# Side-chain swaps in a minibinder against a GyrI-like domain

The surface covered by the binder ran along exposed strands of the target, a GyrI-like domain-containing protein from Bacillota, and across neighbouring helices and loops rich in aromatic and aliphatic side chains. The 71-residue minibinder threaded one strand between the target's own and laid two helices alongside.

Target sequence: MKTRIVDLPKINIVGVKKRVRMQYEGVNNEIEELANSITNIQKEEMNNLQNIEPKEIVNVSYDADDNFIKEEGYLTHMIGVITTENNISDQLDVINIDESKWIVFENEGKFPKVLQDTYAKIYSEWLPETEYKLANVPMFSFTKFN

Starting binder: NILDNYFDFFLGISDDEEVMSALQQELRKAKSSDSEETKKLAKAMVKLMGSIFSSASFDEEKFKKFYKSLQ

Computed backbone of the complex, before any changes:
Amino acid sequence: MKTRIVDLPKINIVGVKKRVRMQYEGVNNEIEELANSITNIQKEEMNNLQNIEPKEIVNVSYDADDNFIKEEGYLTHMIGVITTENNISDQLDVINIDESKWIVFENEGKFPKVLQDTYAKIYSEWLPETEYKLANVPMFSFTKFN
Amino acid sequence: NILDNYFDFFLGISDDEEVMSALQQELRKAKSSDSEETKKLAKAMVKLMGSIFSSASFDEEKFKKFYKSLQ
């Protein structure tokens, strides 16, 4: 697992969002339903708005209930793209993110194990030991298939 | 060689914050105690994130079709 630090300008993450169960095992059908709900109009607008790296479909989970040990609660999930544009259609949901510094964790491997291994290292090793302080901005991720 | 996939995770960091986030404090506290609570918390977070992101992309063929449909 490699890390790098990048500075991003003020950005928006734009796409579709839903309040979903915090499901800890198996496939979350509410997230799958959200992905399947993306209309052709929304897809076209997302493609037109992509103007900054990473030019990938991103997943954002935020506003989670604080029930992790009990494995309960809800969070908000967004599937979207990153843009520096401010004029966003009412067809898309928006997360505004101020200019920020980011640590980027990079990993490669077989899907979905690469995601699981990355999250395991971040939450069990890196976050408890790092001297970096987290900014109050949503985390996001993407997978790039070769 | 089977195609390897790239996974990037972006985590915001700040030079101006004086205090660690509640999540950071909880994880540090649990790890320093070397308790079952630390293991349970980390395991829960890994399970949650794995489930969330694999739900949109758990099957490589379905995810490639979904990703292409957004291009």
């Amino acid at each position: 697992m490699k890390t790098r630090i990048v500075d991003l300008p003020k950005i928006n993450i734009v796409g579709v969002k839903k309040r979903v169960r915090m499901q800890y095992e198996g496939v979350n059908n509410e997230i799958e339903e959200l992905a399947n709900s993306i209309t052709n109009i929304q897809k076209e607008e997302m493609n037109n708005l992509q103007n900054i790296e990473p030019k990938e479909i991103v997943n954002v989970s935020y506003d989670a209930d604080d029930n992790f040990i009990k494995e309960e609660g809800y969070l908000t999930h967004m599937i979207g793209v990153i843009t520096t544009e401010n004029n966003i259609s009412d067809q898309l949901d928006v997360i505004n993110i101020d200019e920020s510094k980011w640590i980027v964790f990079e990993n490669e491997g077989k899907f979905p194990k690469v995601l699981q291994d990355t999250y395991a290292k971040i939450y069990s090793e890196w976050l408890p030991e790092t001297e970096y302080k987290l900014a109050n901005v949503p985390m996001f991720s993407f997978t790039k298939f070769n | 060689n089977i195609l390897d996939n790239y996974f990037d995770f972006f985590l915001g960091i700040s030079d101006d914050e004086e205090v660690m986030s509640a999540l950071q404090q909880e994880l540090r506290k649990a790890k320093s105690s070397d308790s079952e609570e630390t293991k349970k918390l980390a395991k829960a977070m890994v399970k949650l994130m794995g489930s969330i992101f694999s739900s949109a992309s758990f099957d490589e063929e379905k995810f490639k079709k979904f990703y292409k449909s957004l291009q």

All structures and binding effects here were inferred by computation, not observed. Each step was compared with the current lead, initially the starting binder. Swapped residues belong to the binder, and the partners they touch belong to the target.

## Step 1: Ile2→Val, Phe9→Leu, Asp59→Asn

Phe9, on the binder's strand, lay against target Phe105, Tyr119, Ile122, Met139 and Ser141. Ile2 had no steady partner, and Asp59, in the second helix, grazed Phe111. Computed binding was essentially unchanged, and the swaps were dropped. Leu9 kept the same partners, suggesting that an aliphatic group could stand in for the ring.

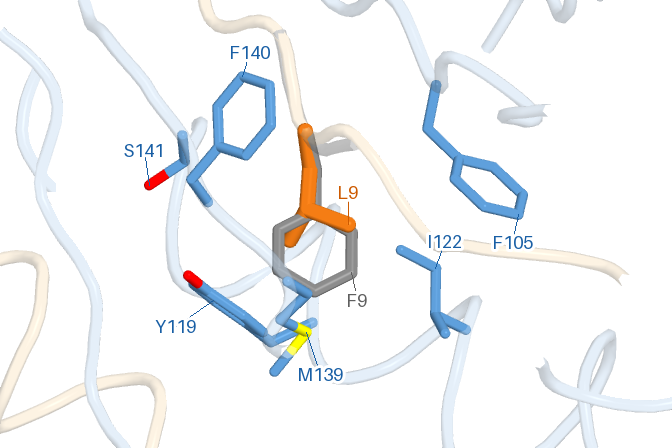
Phe9→Leu beside target Phe105, Tyr119 and Met139, with the old side chain gray, the new one orange and target residues blue. Only one of the repeated predictions is pictured each time, with dashes for its possible hydrogen bonds; the text counts only contacts that most of the models share.

## Step 2: Phe10→His, Ile13→Leu, Asp59→Ile

Strand residue Phe10 covered target Pro54, Trp102, Val104, Phe140 and Phe142. In the following loop, Ile13 met Lys101, Trp102, Ile103 and Tyr132, while Asp59 only skimmed Phe111. The modelled interaction got stronger, and this design became the current lead. His10 touched a smaller patch and Leu13 the same one, but Ile59 reached Ala35 and Ile79. Replacing a little-used charge with nonpolar contact may have helped, though no swap was tested alone.

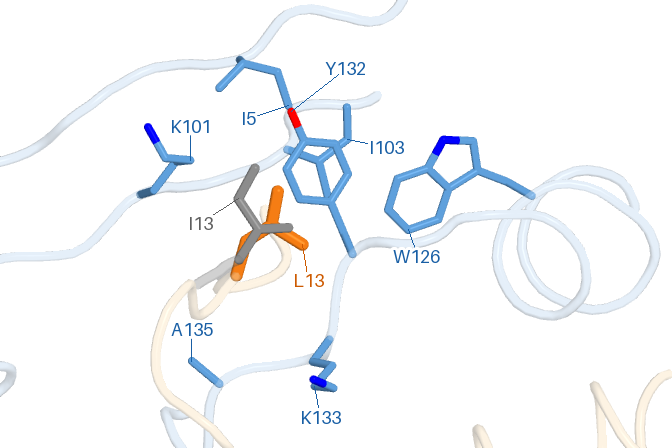
Ile13→Leu among target Lys101, Ile103 and Tyr132.

## Step 3: Leu13→Met, Ser21→Gln, Ile59→Phe

Leu13 rested on the target's Tyr132 patch, loop residue Ser21 brushed Leu134, and Ile59 touched Ala35 and Ile79. Predicted affinity was lower. Met13 kept its partners and Gln21 remained peripheral, whereas Phe59 moved to Ile31 and Glu32, perhaps because its ring fitted the earlier site poorly.

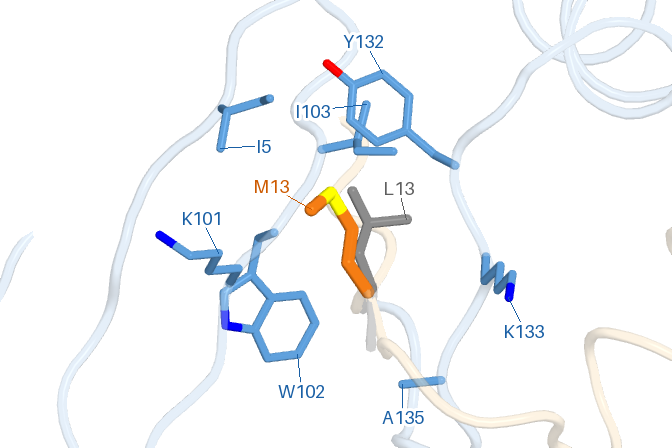
Leu13→Met near target Trp102, Ile103 and Tyr132.

## Step 4: Leu13→Lys, Ala42→Gly, Phe66→Ala

Leu13 occupied its largely nonpolar patch. In the second helix, Ala42 grazed target Tyr123 and Ser124, and Phe66 lay across Asn40, Lys43 and Glu44. Computed binding went down sharply. No reliable pose emerged, so new contacts could not be assigned. A charge among nonpolar groups, a helix-loosening glycine and a missing ring were all plausible costs.

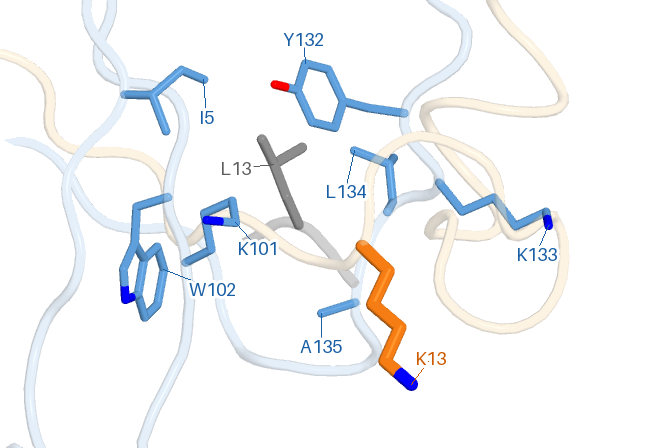
Leu13→Lys laid onto the earlier pose, beside target Lys101, Trp102 and Tyr132.

## Step 5: Lys31→Arg, Ala56→Ser, Phe66→Leu

Lys31, in the first helix, formed a salt bridge with target Glu129. In the second, Ala56 touched Asn59 and Phe66 covered the Lys43 region. The variant was predicted to bind worse. Arg31 preserved the bridge and Ser56 hydrogen-bonded to Asn59, but Leu66 scarcely reached Lys43, making the lost ring the likeliest cause.

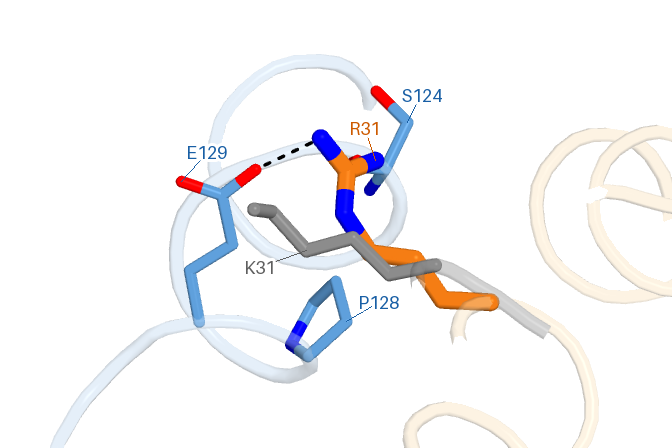
Lys31→Arg with target Ser124, Pro128 and Glu129.

## Step 6: Tyr6→Ser, Phe9→Ile, Phe63→Ala

Strand residue Tyr6 hydrogen-bonded to target Glu106 and leaned on Phe142 and Lys144. Phe9 faced Phe105 and Tyr119, and Phe63, in the second helix, nestled among Ile38, Lys43, Met46 and Ile57. The design underperformed in silico. Ile9 met Thr118, Tyr119 and Ser141, but Ser6 retained only backbone pairing and Ala63 touched little. Those truncations probably removed useful packing.

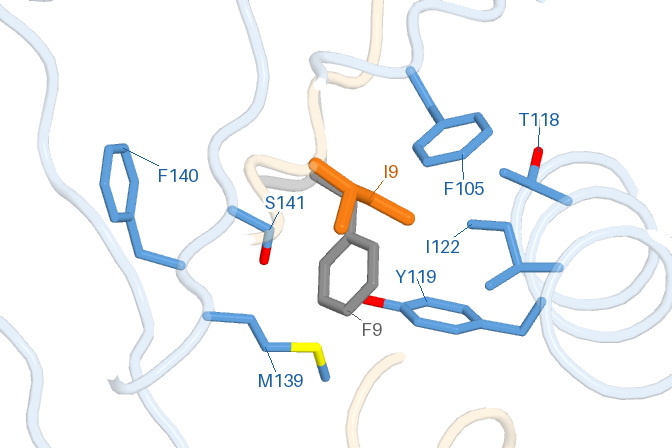
Phe9→Ile near target Thr118, Tyr119 and Ser141.

## Step 7: Ile2→Gln, His10→Trp, Ser51→Arg

Ile2 brushed target Lys110, His10 sat on Trp102, Val104 and Phe140, and helical Ser51 hydrogen-bonded to the backbone of Gln23 and Gly26. The modelled interaction got much weaker. Gln2 changed little and Trp10 spread as far as Val6 and Leu8, yet Arg51 found no steady partner. Arginine may have been too long to replace serine's close-range bonds, though tryptophan's bulk could also have hurt.

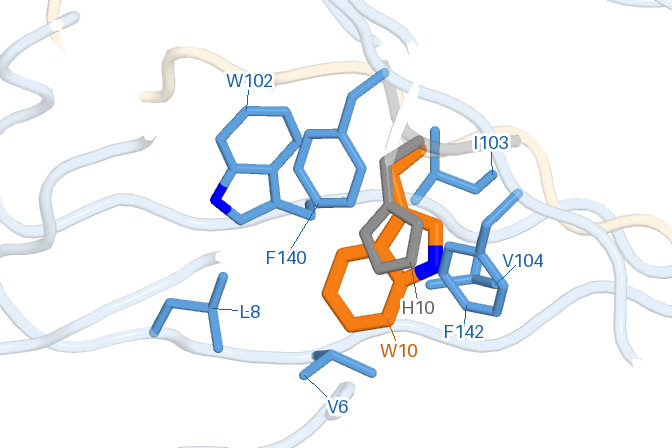
His10→Trp among target Val6, Leu8, Trp102 and Phe140.

## Step 8: Asp4→Thr, His10→Ala, Leu11→Ile

Along the strand, Asp4 touched target Glu108 and Gly109, His10 covered the Trp102 patch, and Leu11 met Phe105, Leu134 and Met139. Computed binding went down. Thr4 hydrogen-bonded to Glu108, but Ala10 lost Val104, Ile11 traded Leu134 for Trp126, and binder Tyr6 lost its bond to Glu106. Looser strand packing was a possible explanation.

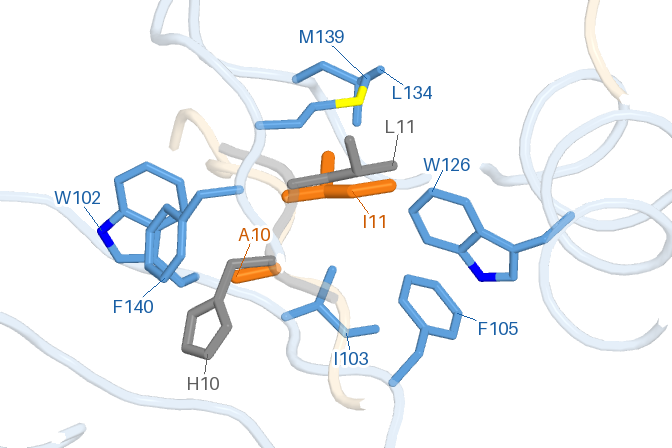
Leu11→Ile and His10→Ala with target Trp102, Phe105, Trp126 and Phe140.

## Step 9: Asp4→Glu, Phe9→Asn, Leu13→Asn

Asp4 lay by target Glu108, while Phe9 and Leu13 paired with the backbones of Phe105 and Lys101 amid hydrophobic neighbours. Predicted affinity was lower. The strand slipped out of register: Glu4 formed salt bridges with Arg4 and Lys144, Asn9 took over the pairing with Lys101, and Asn13 lost steady contact. The hydrophobic side chains had probably helped fix the alignment.

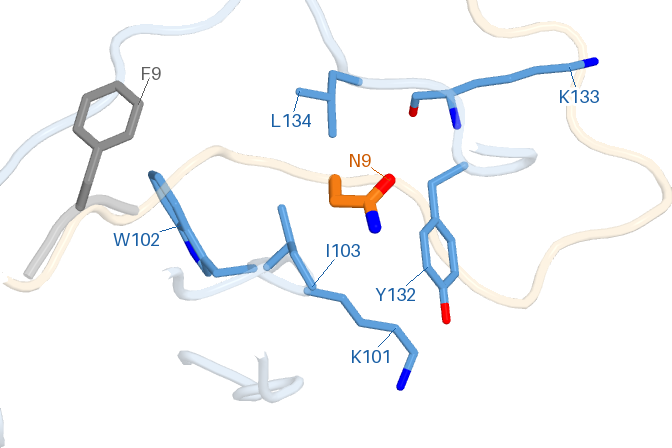
Phe9→Asn, with the old binder laid onto the new pose, near target Lys101, Trp102 and Leu134.

## Step 10: Leu13→Gln, Lys62→Met, Phe63→Asn

Leu13 touched target Trp102 and its neighbours. In the second helix, Lys62 hydrogen-bonded to Asn36 and Phe63 occupied the Met46 site. The variant underperformed by a wide margin in silico. Gln13 lost Trp102, Met62 had no lasting partner, and Asn63 only hydrogen-bonded to Lys43. Amides appeared to be poor substitutes at these nonpolar sites.

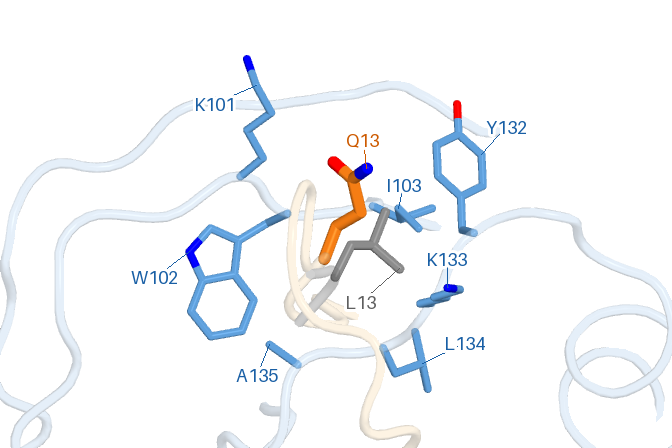
Leu13→Gln beside target Trp102, Ile103 and Tyr132.

## Step 11: Ser14→Thr, Ser21→Asn, Met49→His

In the loop, Ser14 paired with the backbone of target Lys133 and Ser21 grazed Leu134. Helical Met49 lay against Tyr119, Tyr123 and Met139. Computed binding went up, and all three swaps entered the current lead. Thr14 added packing against Lys133, Asn21 formed a backbone hydrogen bond with Leu134, and His49 hydrogen-bonded to Tyr123 while touching both tyrosines. A polar ring may suit tyrosine neighbours, although the closer loop contacts could equally explain the gain.

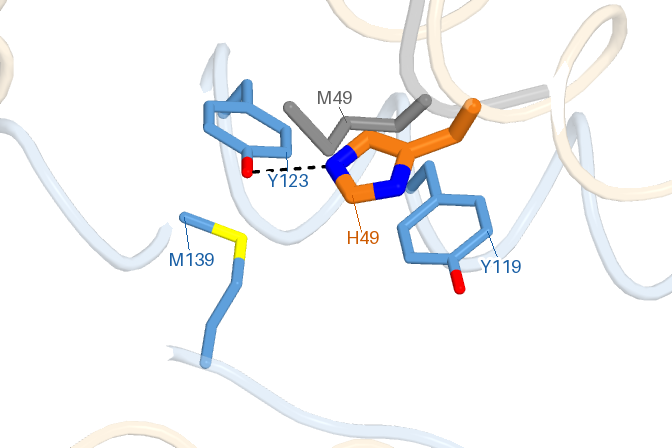
Met49→His with target Tyr119, Tyr123 and Met139.

## Step 12: Phe7→Ile, Arg28→Glu, Glu60→Tyr

Strand residue Phe7 filled a site including target Phe111, Leu115 and Thr118. On the helices, Arg28 hydrogen-bonded to the backbone of Thr130 and Tyr132, and Glu60 sat near the like-charged Glu56. The design was predicted to bind worse. Tyr60 found Lys144 and Phe145, but Ile7 lost Phe111 and Thr118, and Glu28 disengaged. Reduced bulk and glutamate's inability to donate arginine's hydrogen bonds were likely costs.

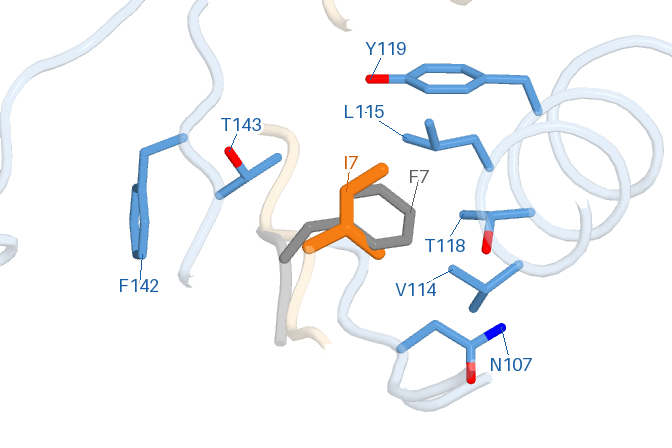
Phe7→Ile among target Asn107, Leu115 and Thr118.

## Step 13: Asn5→Gly, Phe9→Ile, Leu11→Met

On the strand, Asn5 touched target Phe111 and Phe145. Phe9 and Leu11 shared Phe105 and Met139, with Phe9 also reaching Tyr119 and Ile122. The variant outperformed the current lead in silico and replaced it. Gly5 kept its backbone pairing, Ile9 retained Phe105 and Tyr119, and Met11 took over Ile122. Binder Leu3 and Asp4 gained backbone pairing with Phe111 and Asn146. Since Ile9 had accompanied a loss in step 6, its value may have depended on methionine filling the vacated space.

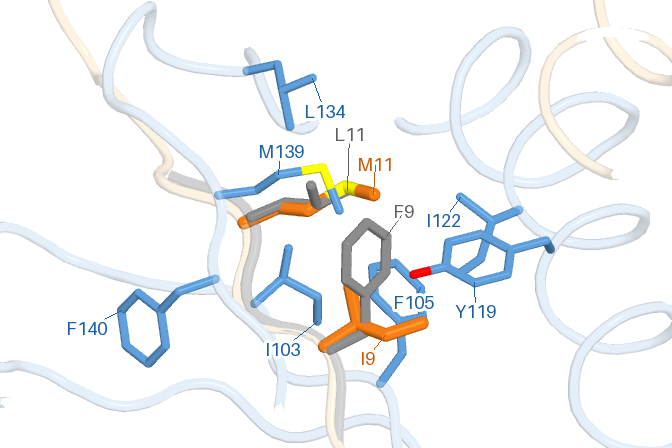
Phe9→Ile and Leu11→Met near target Phe105, Tyr119, Ile122 and Met139.

## Step 14: Phe7→Val, Lys31→Arg, His49→Asp

Phe7 contacted target Asn107, Phe111, Val114, Leu115, Thr118 and Thr143. Lys31 bridged to Glu129, and His49 hydrogen-bonded to Tyr123. The modelled interaction got weaker. Both polar links survived, but Val7 reached only Asn107 and Leu115, and Asp49 lost Met139. An underfilled pocket or a charge among aromatic rings could have been responsible.

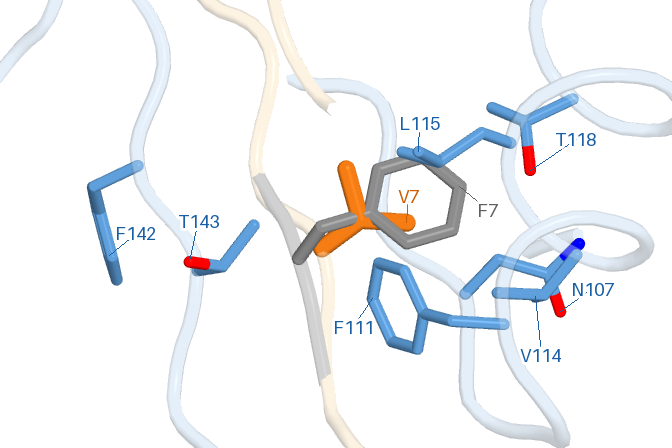
Phe7→Val beside target Phe111, Val114 and Leu115.

## Step 15: Asp4→Glu, Lys31→Leu, Ser57→Leu

Asp4 paired with target Asn146, Lys31 met Pro128 and Glu129, and helical Ser57 touched Phe145. Predicted affinity stayed about level, leaving the current lead in place. Glu4 reached Gly109 and Lys110, Leu57 stayed on Phe145, and Leu31 kept only Pro128. The salt bridge to Glu129 was apparently dispensable, or its loss was offset.

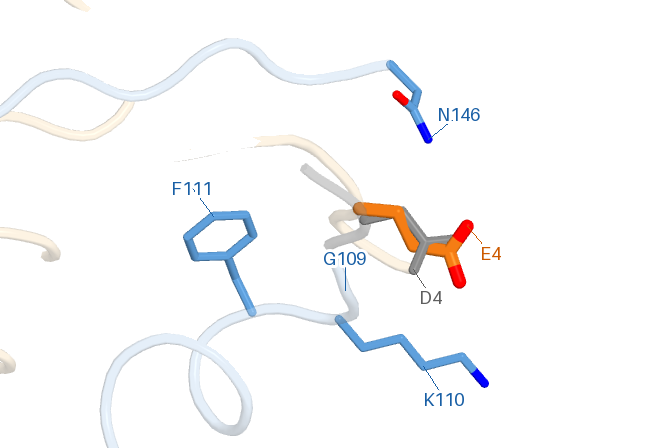
Asp4→Glu with target Gly109, Lys110 and Asn146.

## Step 16: Tyr6→Ala, Ile9→Met, Ser54→Tyr

Tyr6 engaged target Glu106, Glu108 and Phe142, Ile9 touched Phe105 and Tyr119, and helical Ser54 skimmed Gly26 and Val27. Computed binding went down. Met9 added Met139 and Ser141, and Tyr54 found Pro112, but Ala6 kept only backbone pairing. As in step 6, losing tyrosine's ring and hydroxyl probably contributed.

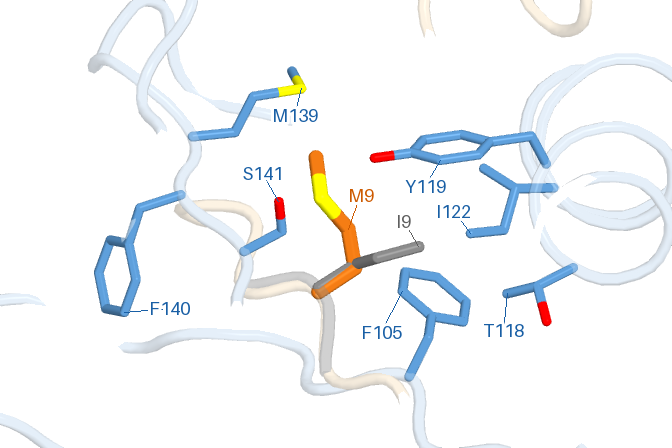
Ile9→Met among target Phe105, Tyr119, Met139 and Ser141.

## The resulting design

The best design came from step 13 and was predicted to bind far better than the start. It combined the swaps of steps 2, 11 and 13.

Final binder: NILDGYFDIHMGLTDDEEVMNALQQELRKAKSSDSEETKKLAKAMVKLHGSIFSSASFIEEKFKKFYKSLQ

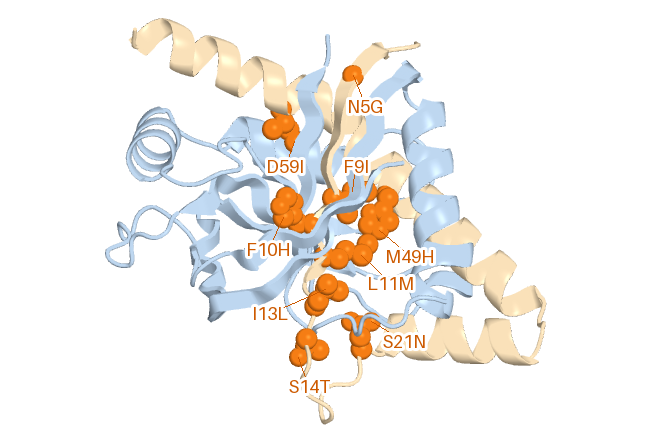
The whole final complex, with the target pale blue, the binder pale orange and side chains that differ from the start as orange spheres.

## What this target wants from a binder

Because swaps came in groups, each preference remains an inference. The predictions favored a backbone-paired binder strand carrying tyrosine at position 6, phenylalanine at 7, histidine at 10 and complementary hydrophobic residues at 9 and 11, followed by leucine at 13. Threonine at 14 and asparagine at 21 appeared to suit the loop.

On the binder's helices, they favored aromatic rings at 63 and 66, isoleucine at 59, histidine at 49, and arginine at 28 and serine at 51 to hydrogen-bond to the target's backbone. They disfavored polar replacements at 9 and 13, trimming the rings at 6, 7, 63 and 66, and giving up those hydrogen bonds, even when new contacts appeared elsewhere.